The binder covered a hydrophobic pocket on mouse peptidyl-prolyl cis-trans isomerase FKBP2, along with the loops and strands around its rim. It was a 94-residue minibinder that laid its fourth strand across the pocket, with neighbouring strands on one side and a long helix on the other.

Target sequence: AEGKRKLQIGVKKRVDHCPIKSRKGDVLHMHYTGKLEDGTEFDSSLPQNQPFVFSLGTGQVIKGWDQGLLGMCEGEKRKLVIPSELGYGERGAPPKIPGGATLVFEVELLKIERRSEL

Starting binder: SPLARAEARVGGDAVVAQLYRDPDDPRRYEVVMYAIRPNGGILPLAVVELEAPDSPAGRREARRQMLEAFARQVRAYRRYADRLADELLAQLRQ

This is the structural model for those sequences.
Amino acid sequence: AEGKRKLQIGVKKRVDHCPIKSRKGDVLHMHYTGKLEDGTEFDSSLPQNQPFVFSLGTGQVIKGWDQGLLGMCEGEKRKLVIPSELGYGERGAPPKIPGGATLVFEVELLKIERRSEL
Amino acid sequence: SPLARAEARVGGDAVVAQLYRDPDDPRRYEVVMYAIRPNGGILPLAVVELEAPDSPAGRREARRQMLEAFARQVRAYRRYADRLADELLAQLRQ
């Protein structure tokens, strides 16, 4: 039986001074490049230099992002290897993302927006 | 192929939702959402699972739930695109 692959998180660039780390509910500004396992790129925010802004942990993005971007410092870069169960599953997003695809992202956290409770 | 599709433009992007039935369980459905960038890039957004009866009324309910998820996705996408624009303007004042 095939083994169930887990989300893999690699730190590509660490940040020495990290007063806050991303958590559920934060609004994140991210640069990303997404590729299939064979290296085929399906999207990147870098050509237009336009970060993607979204709410973390609220189901706005695939599960692999909501899980893989927790605890991240501003300025940190990560590599996420997202198994299909945490991405688009057996459906994919044709034509660029086939069913069963593992998604590989390199991401950079540019900014955390956090509303103070007080 | 999807049972239903919805699309809205947000700036230069197209936010898309597609409804699929689970091939193994006729009462289960998935809403697959993504944005299509002007250059054809695909930004993965949410995948939402839902249930509805195996009947014509159930399929209508599944489409209604897809549209609700789609509307939430589009509102969030638009809100945070505006947030980025505001940040850029604030930075230009420094």

The target's Tyr32, Phe52, Ile62, Trp65, Tyr88 and Phe105 lined the pocket. Its loop from Arg91 to Ile97 faced the binder's sheet, while the patch around its Val53 faced the helix. All structures and binding outcomes here were predicted by computation, and none was checked by experiment. Each round altered the current lead, the best design up to that point.

Round 1 tried L84H on the binder's helix, where the leucine rested against the target's Pro51 and Val53. In this variant, the predicted interaction was essentially preserved, and the starting design stayed the lead. Histidine kept Pro51 but lost Val53, suggesting that this particular contact mattered little.

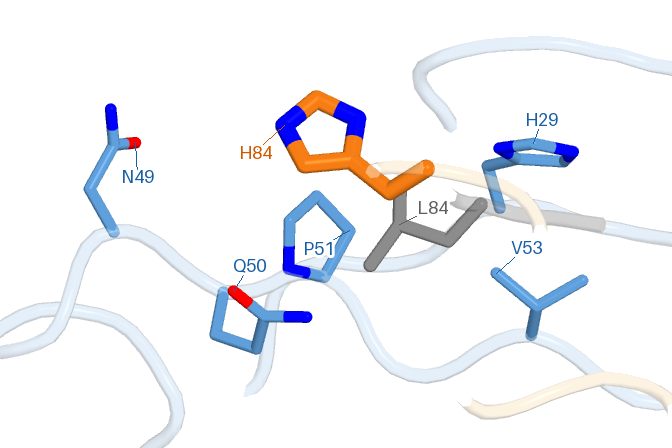
L84H near the target's Gln50, Pro51 and Val53, with the old side chain gray, the new one orange and target residues blue. Here and below, any dashes link polar atoms that lie close in one sampled model; a bond that most other predictions lack is treated as absent in the text.

Round 2 combined G40Y+P44F+Q73Y. The binder's Gly40 backbone hydrogen-bonded to the target's Lys96, and its Gln73 to the target's Gln60 backbone. Its Pro44 sat among the pocket's Phe42, Ile62, Tyr88 and Phe105. Under these substitutions, interaction was expected to be strongly disfavoured. No reliable binding pose emerged. Phenylalanine may not fit where the compact proline did, though no substitution was tested alone.

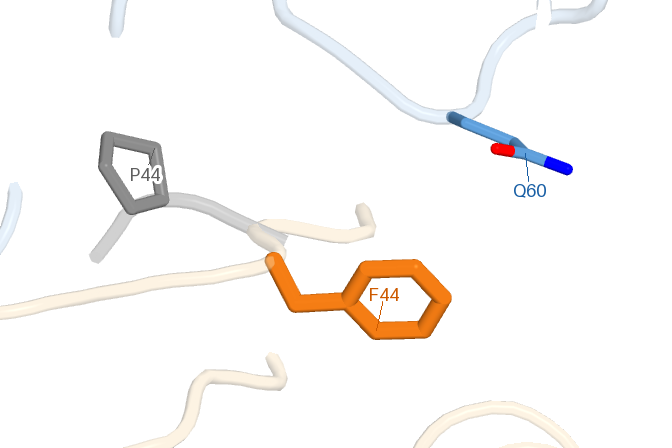
P44F and the target's Gln60, with the old binder superimposed on the new pose.

Round 3 made V32I+E49P in the binder's sheet. Val32 lay against the target's Tyr88 and Arg91, while Glu49 had no steady partner on the target. The predicted change in binding was a slight increase, and both were carried forward. Isoleucine kept the same neighbours and proline gained none. An extra methyl group may have improved the fit, or proline may have restrained the backbone.

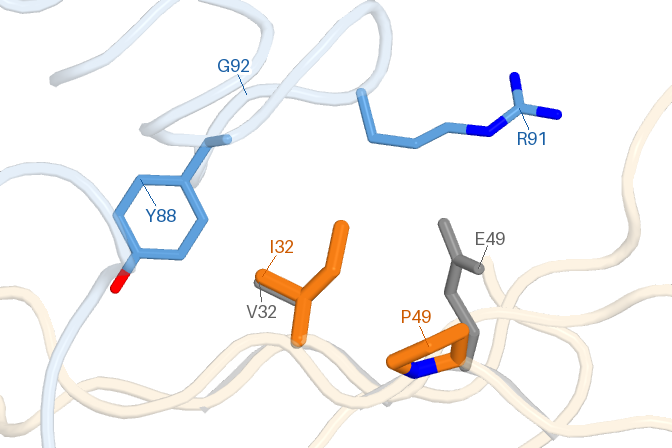
V32I+E49P with the target's Tyr88, Arg91 and Gly92.

Round 4 introduced Q18L+A35V+E68A at two strand positions and one helix position, none in steady contact with the target. The set outperformed the current lead in predicted binding and replaced it. The new Leu18 met the target's Pro94, and the binder's Tyr34 now touched that proline and hydrogen-bonded to its backbone. Nonpolar cover for the proline ring is a plausible explanation, although the other two substitutions may have contributed.

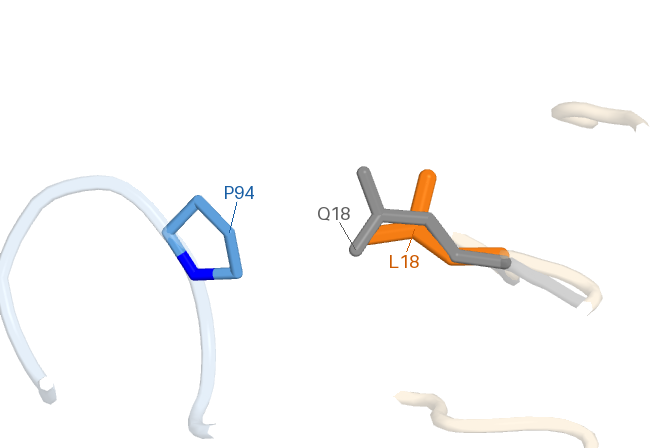
Q18L beside the target's Pro94.

Round 5 tested A46S in the fourth strand, where alanine touched the target's Gln60 and shared a backbone hydrogen bond with it. Following this substitution, the binder was predicted to bind about as strongly as before, so the lead was unchanged. Serine lost the bond but lay against the target's Gln60 and Val61, perhaps an even trade.

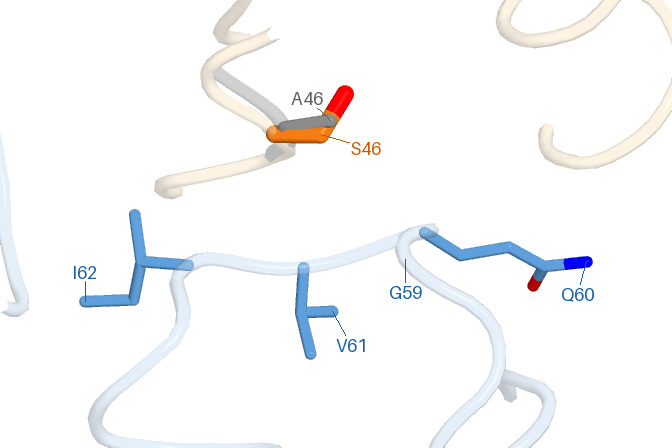
A46S with the target's Gly59, Gln60, Val61 and Ile62.

Round 6 applied L43E+Q73T+Y80F. The leucine touched the target's Tyr32 and Phe52, the glutamine bonded to its Gln60 backbone, and the tyrosine covered its Val27 and Val53 through Ser55. In this variant, the modelled interaction was greatly weakened. The binder could not be placed with confidence. Burying a carboxylate among aromatic rings is costly, making L43E a reasonable but unproven suspect.

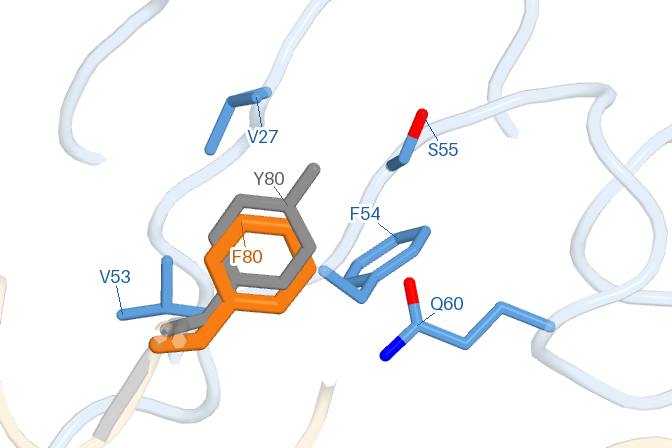
Y80F with the target's Val27, Val53, Phe54 and Ser55.

Round 7 changed charges along the binder's helix with R75E+D82R+Q91E, where no original residue steadily touched the target. Under this set, interaction was predicted to be slightly favoured, and it became the lead. The new residues made no steady contacts either, but the binder's Pro44 reached the target's Trp65, and its Tyr34 met the target's Tyr88. The contacts did not reveal how the substitutions caused these shifts.

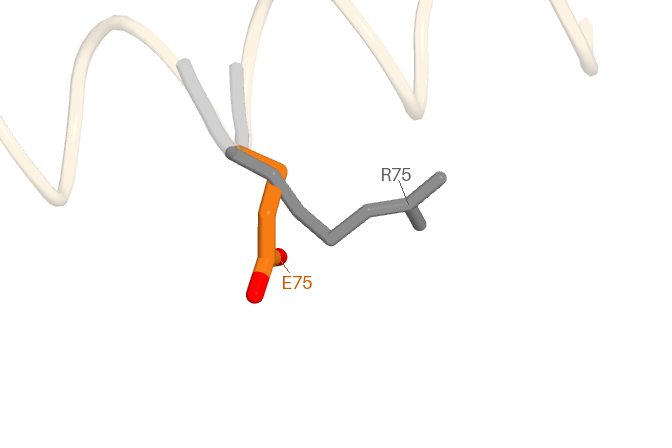
R75E, with no target residue near enough to show.

Round 8 paired G40E+V47M. The glycine's backbone bonded to the target's Lys96, and the valine leaned on the target's Tyr88. The computed change in binding was negligible, and neither was kept. Methionine retained Tyr88, while glutamate only grazed Lys96 and formed no salt bridge. Placing opposite charges near each other was apparently not enough.

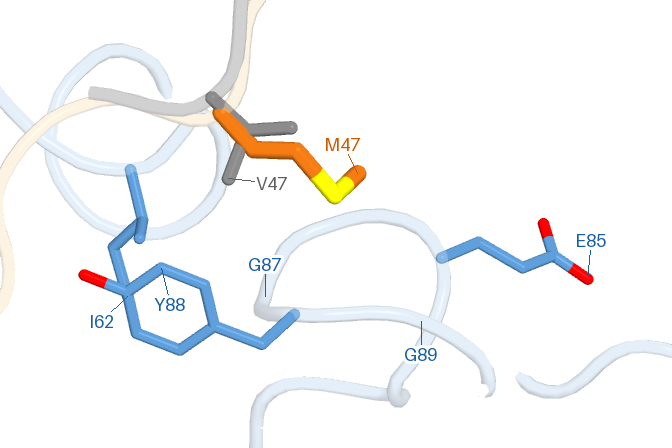
V47M with the target's Ile62, Gly87 and Tyr88.

Round 9 tried R21W+M33Y+G40Q. All three original residues used their backbones to hydrogen-bond to the target, at Arg91, Tyr88 and Lys96 respectively. The set fell far short of the current lead in predicted binding. The first two bonds survived, but the third was lost, as was the bond from the binder's Arg37 to the target's Tyr32. Since position 40 had tolerated glutamate, the bulky aromatics may have disturbed how the sheet sat.

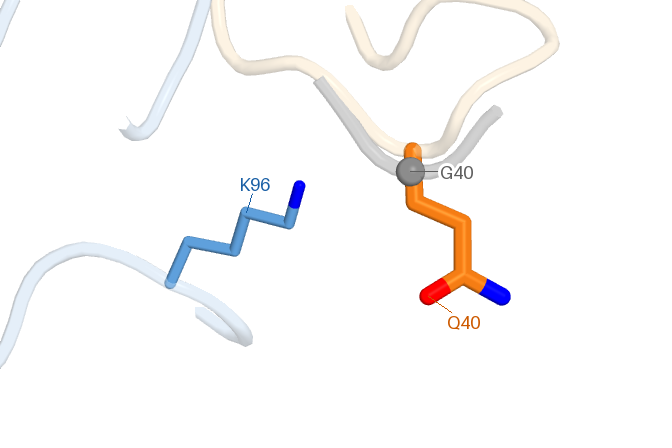
G40Q beside the target's Lys96.

Round 10 made I32Y+Y80F. The isoleucine touched the target's Tyr88 and Arg91, while the binder's Tyr80 lay on the target's Phe52 and Val53 and bonded to its Pro51 backbone. Following this pair, the binder was expected to bind more weakly. The new tyrosine bonded to the backbone of the target's Glu90 and Arg91, but the binder's Tyr34 lost hold of Pro94 in that loop. Phenylalanine, lacking a hydroxyl, gave up the Pro51 bond. These losses may have outweighed the gains.

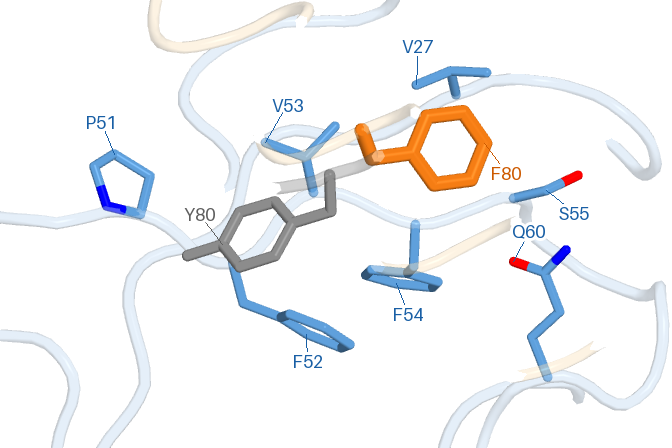
Y80F with the target's Val27 and Pro51 through Ser55.

Round 11 combined L45K+Y80V+R83N. The leucine's backbone bonded to the target's Ile62 and Tyr88, the tyrosine spanned its Pro51 to Val53, and the arginine touched its Val53 and formed a salt bridge with its Glu113. In this variant, the predicted interaction was severely weakened, with no dependable pose. A charge beside the pocket, the missing aromatic ring or the removal of the salt bridge could each have been responsible.

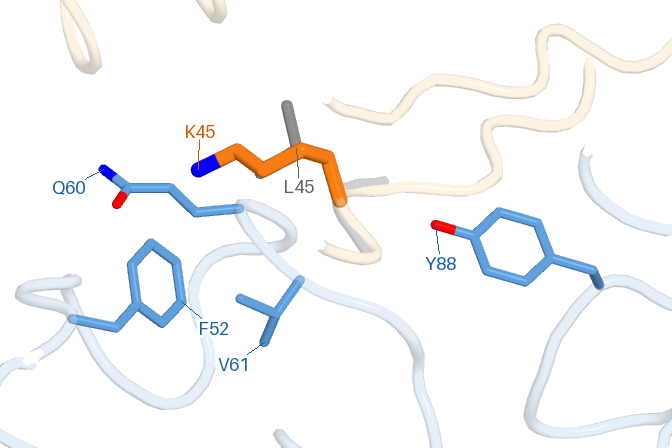
L45K with the target's Phe52, Gln60, Val61 and Tyr88.

Round 12 tested V31A in the third strand, at a valine with no steady target contact. Under this substitution, interaction was predicted to be disfavoured. Alanine made no steady contact either, yet the binder's Pro44 lost the target's Trp65 and its Tyr34 lost the target's Tyr88, while other contacts appeared. Valine suits strands better than alanine and may have supported the binding surface from within the fold.

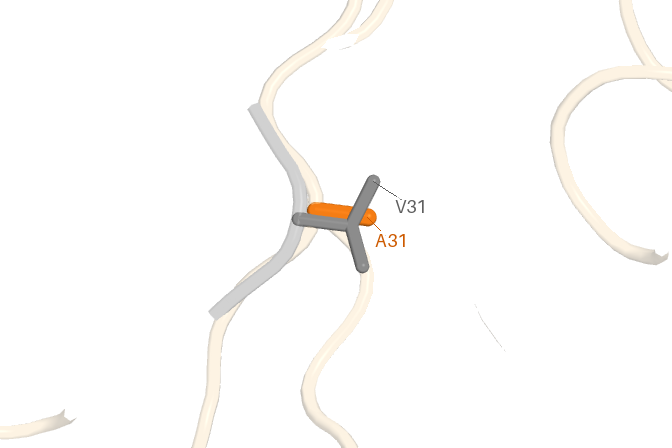
V31A, with no target residue within drawing distance.

Round 13 placed I42K+P44Y+A46Y along the fourth strand. The isoleucine paired backbones with the target's Phe42 and touched its Lys96 and Ile97, the proline occupied the pocket, and the alanine paired with the target's Gln60. The computed change in binding was a large decrease. No trustworthy pose remained, possibly because the larger side chains kept the strand too far out to form its backbone bonds.

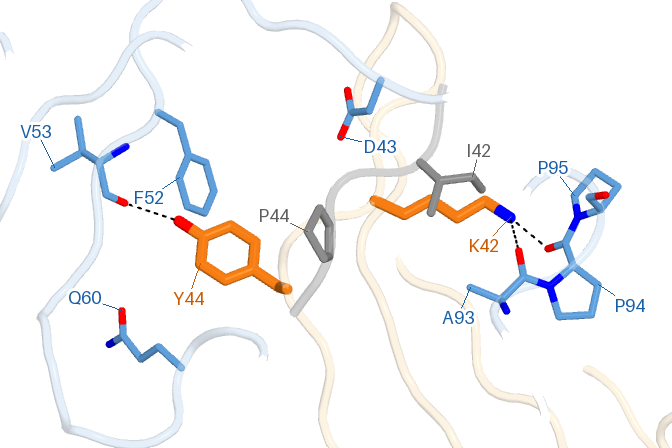
I42K+P44Y with the target's Asp43, Phe52, Val53, Gln60 and Pro94.

Round 14 applied L43E+V48L+R59E. Of the original residues, only the leucine steadily touched the target, at Tyr32 and Phe52. The set was predicted to underperform the current lead by a wide margin. Glutamate at position 43 kept only Phe52, the new Leu48 brushed the target's Gly59, and the binder's Pro44 lost the target's Tyr88. Together with round 6, this suggested that the aromatic wall resists a charge, though L43E was never isolated.

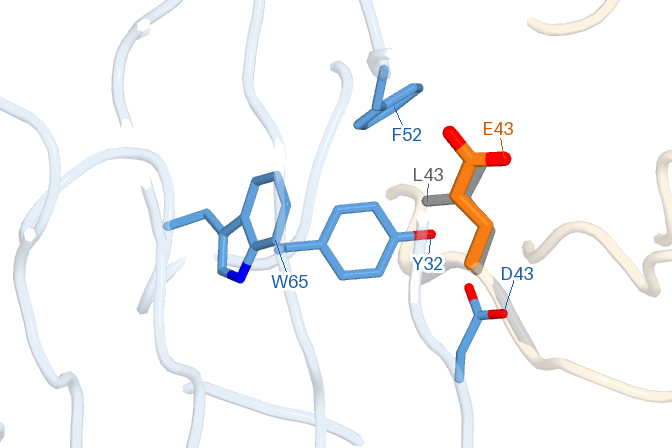
L43E among the target's Tyr32, Asp43, Phe52 and Trp65.

Round 15 tried G41Y+A46Y+Q73H. The glycine lightly touched the target's Phe42, Asp43 and Lys96, while the alanine and glutamine both bonded to its Gln60 backbone. Following these substitutions, the binder was predicted to bind far more weakly, and its placement became uncertain. Crowding seemed likely, since position 46 had accepted serine but both sets with tyrosine there lacked a clear pose.

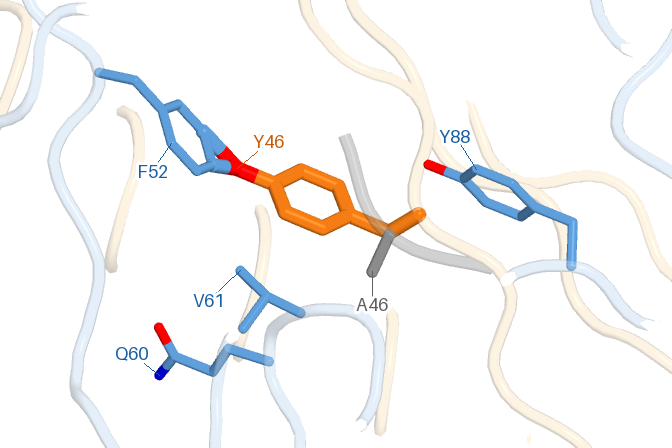
A46Y with the target's Phe52, Gln60, Val61 and Tyr88, the old binder overlaid on the new pose.

Round 16 made A81R, at a helix alanine without a steady target contact. In this variant, the predicted interaction was strengthened, and it became the lead. Arginine only skimmed the target's Gln50, and the binder's Gly40 lost its bond to the target's Lys96. The gain belonged to this single substitution, but the contacts did not explain it.

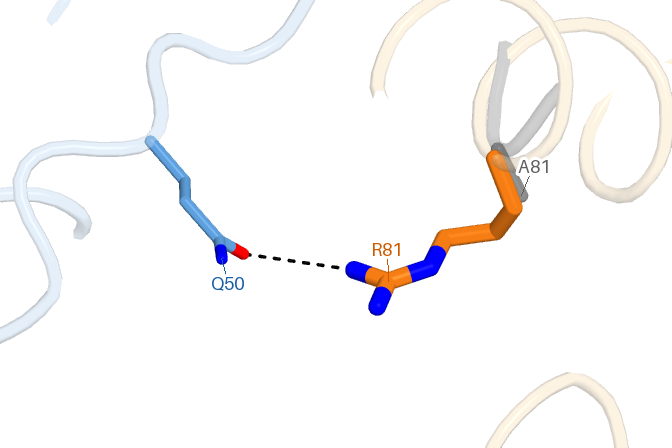
A81R near the target's Gln50.

Round 17 restored three starting residues with I32V+P49E+R81A. The isoleucine lay against the target's Tyr88 and Arg91, the proline had no steady contact, and the arginine grazed the target's Gln50. Under this set, interaction was expected to be disfavoured. Valine kept both neighbours, but the binder's Tyr80 lost its contacts with the target's Pro51 and Phe52. The result agreed with rounds 3 and 16 without separating the three effects.

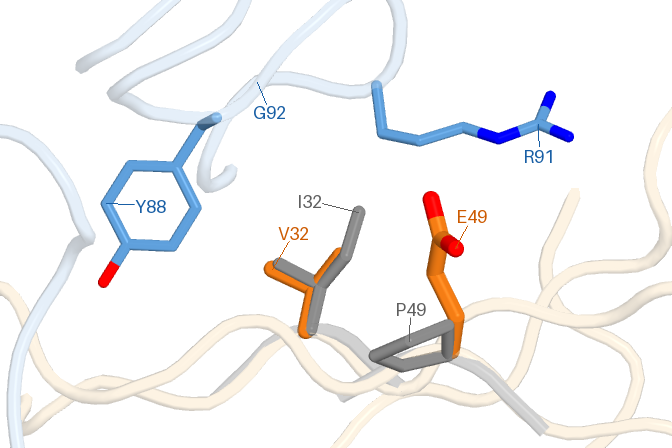
I32V+P49E with the target's Tyr88, Arg91 and Gly92.

The best design overall came from round 16. It carried Q18L+V32I+A35V+E49P+E68A+R75E+A81R+D82R+Q91E, had a confidently modelled interface, and was predicted to bind far better than the start.

Final binder: SPLARAEARVGGDAVVALLYRDPDDPRRYEVIMYVIRPNGGILPLAVVPLEAPDSPAGRREARRQMLAAFARQVEAYRRYRRRLADELLAELRQ

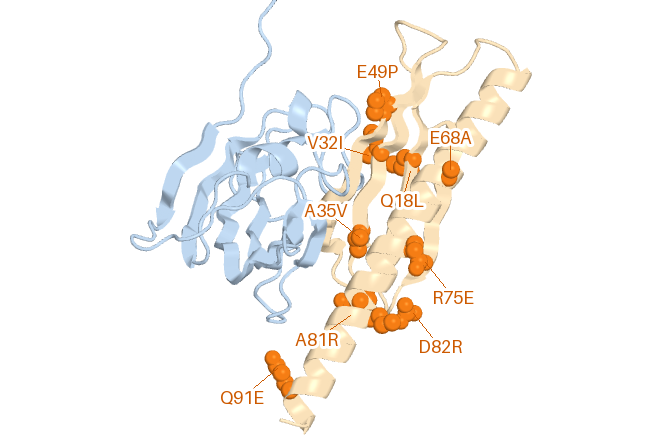
The final complex, with the target pale blue, the binder pale orange and side chains that differ from the start as orange spheres.

Against this target, the predictions favoured a closely fitting strand at binder positions 42 to 46. Its compact Pro44 sat among the target's Ile62, Trp65, Tyr88 and Phe105, and its nonpolar Leu43 met the aromatic wall. Its Ile42, Leu45 and small Ala46 paired backbones with the target's Phe42, Ile62 and Gln60.

Around that strand, they favoured nonpolar side chains at binder positions 18 and 32 and tyrosine at 34, covering the target's Tyr88, Arg91 and Pro94. On the helix, the best design kept Gln73 bonded to the target's Gln60, and Tyr77 and Tyr80 against the target's Phe52. Its Arg37 and Arg83 paired with the target's Asp43 and Glu113. The binder's Val31 and Arg81 were each preferred to alanine despite little or no target contact.

The predictions argued against bulky aromatics or new charges at binder positions 42 to 46, and against replacing the binder's Tyr80, although those warnings came from combined substitutions. Every predicted gain left the residues in the pocket unchanged and came from the rim or beyond.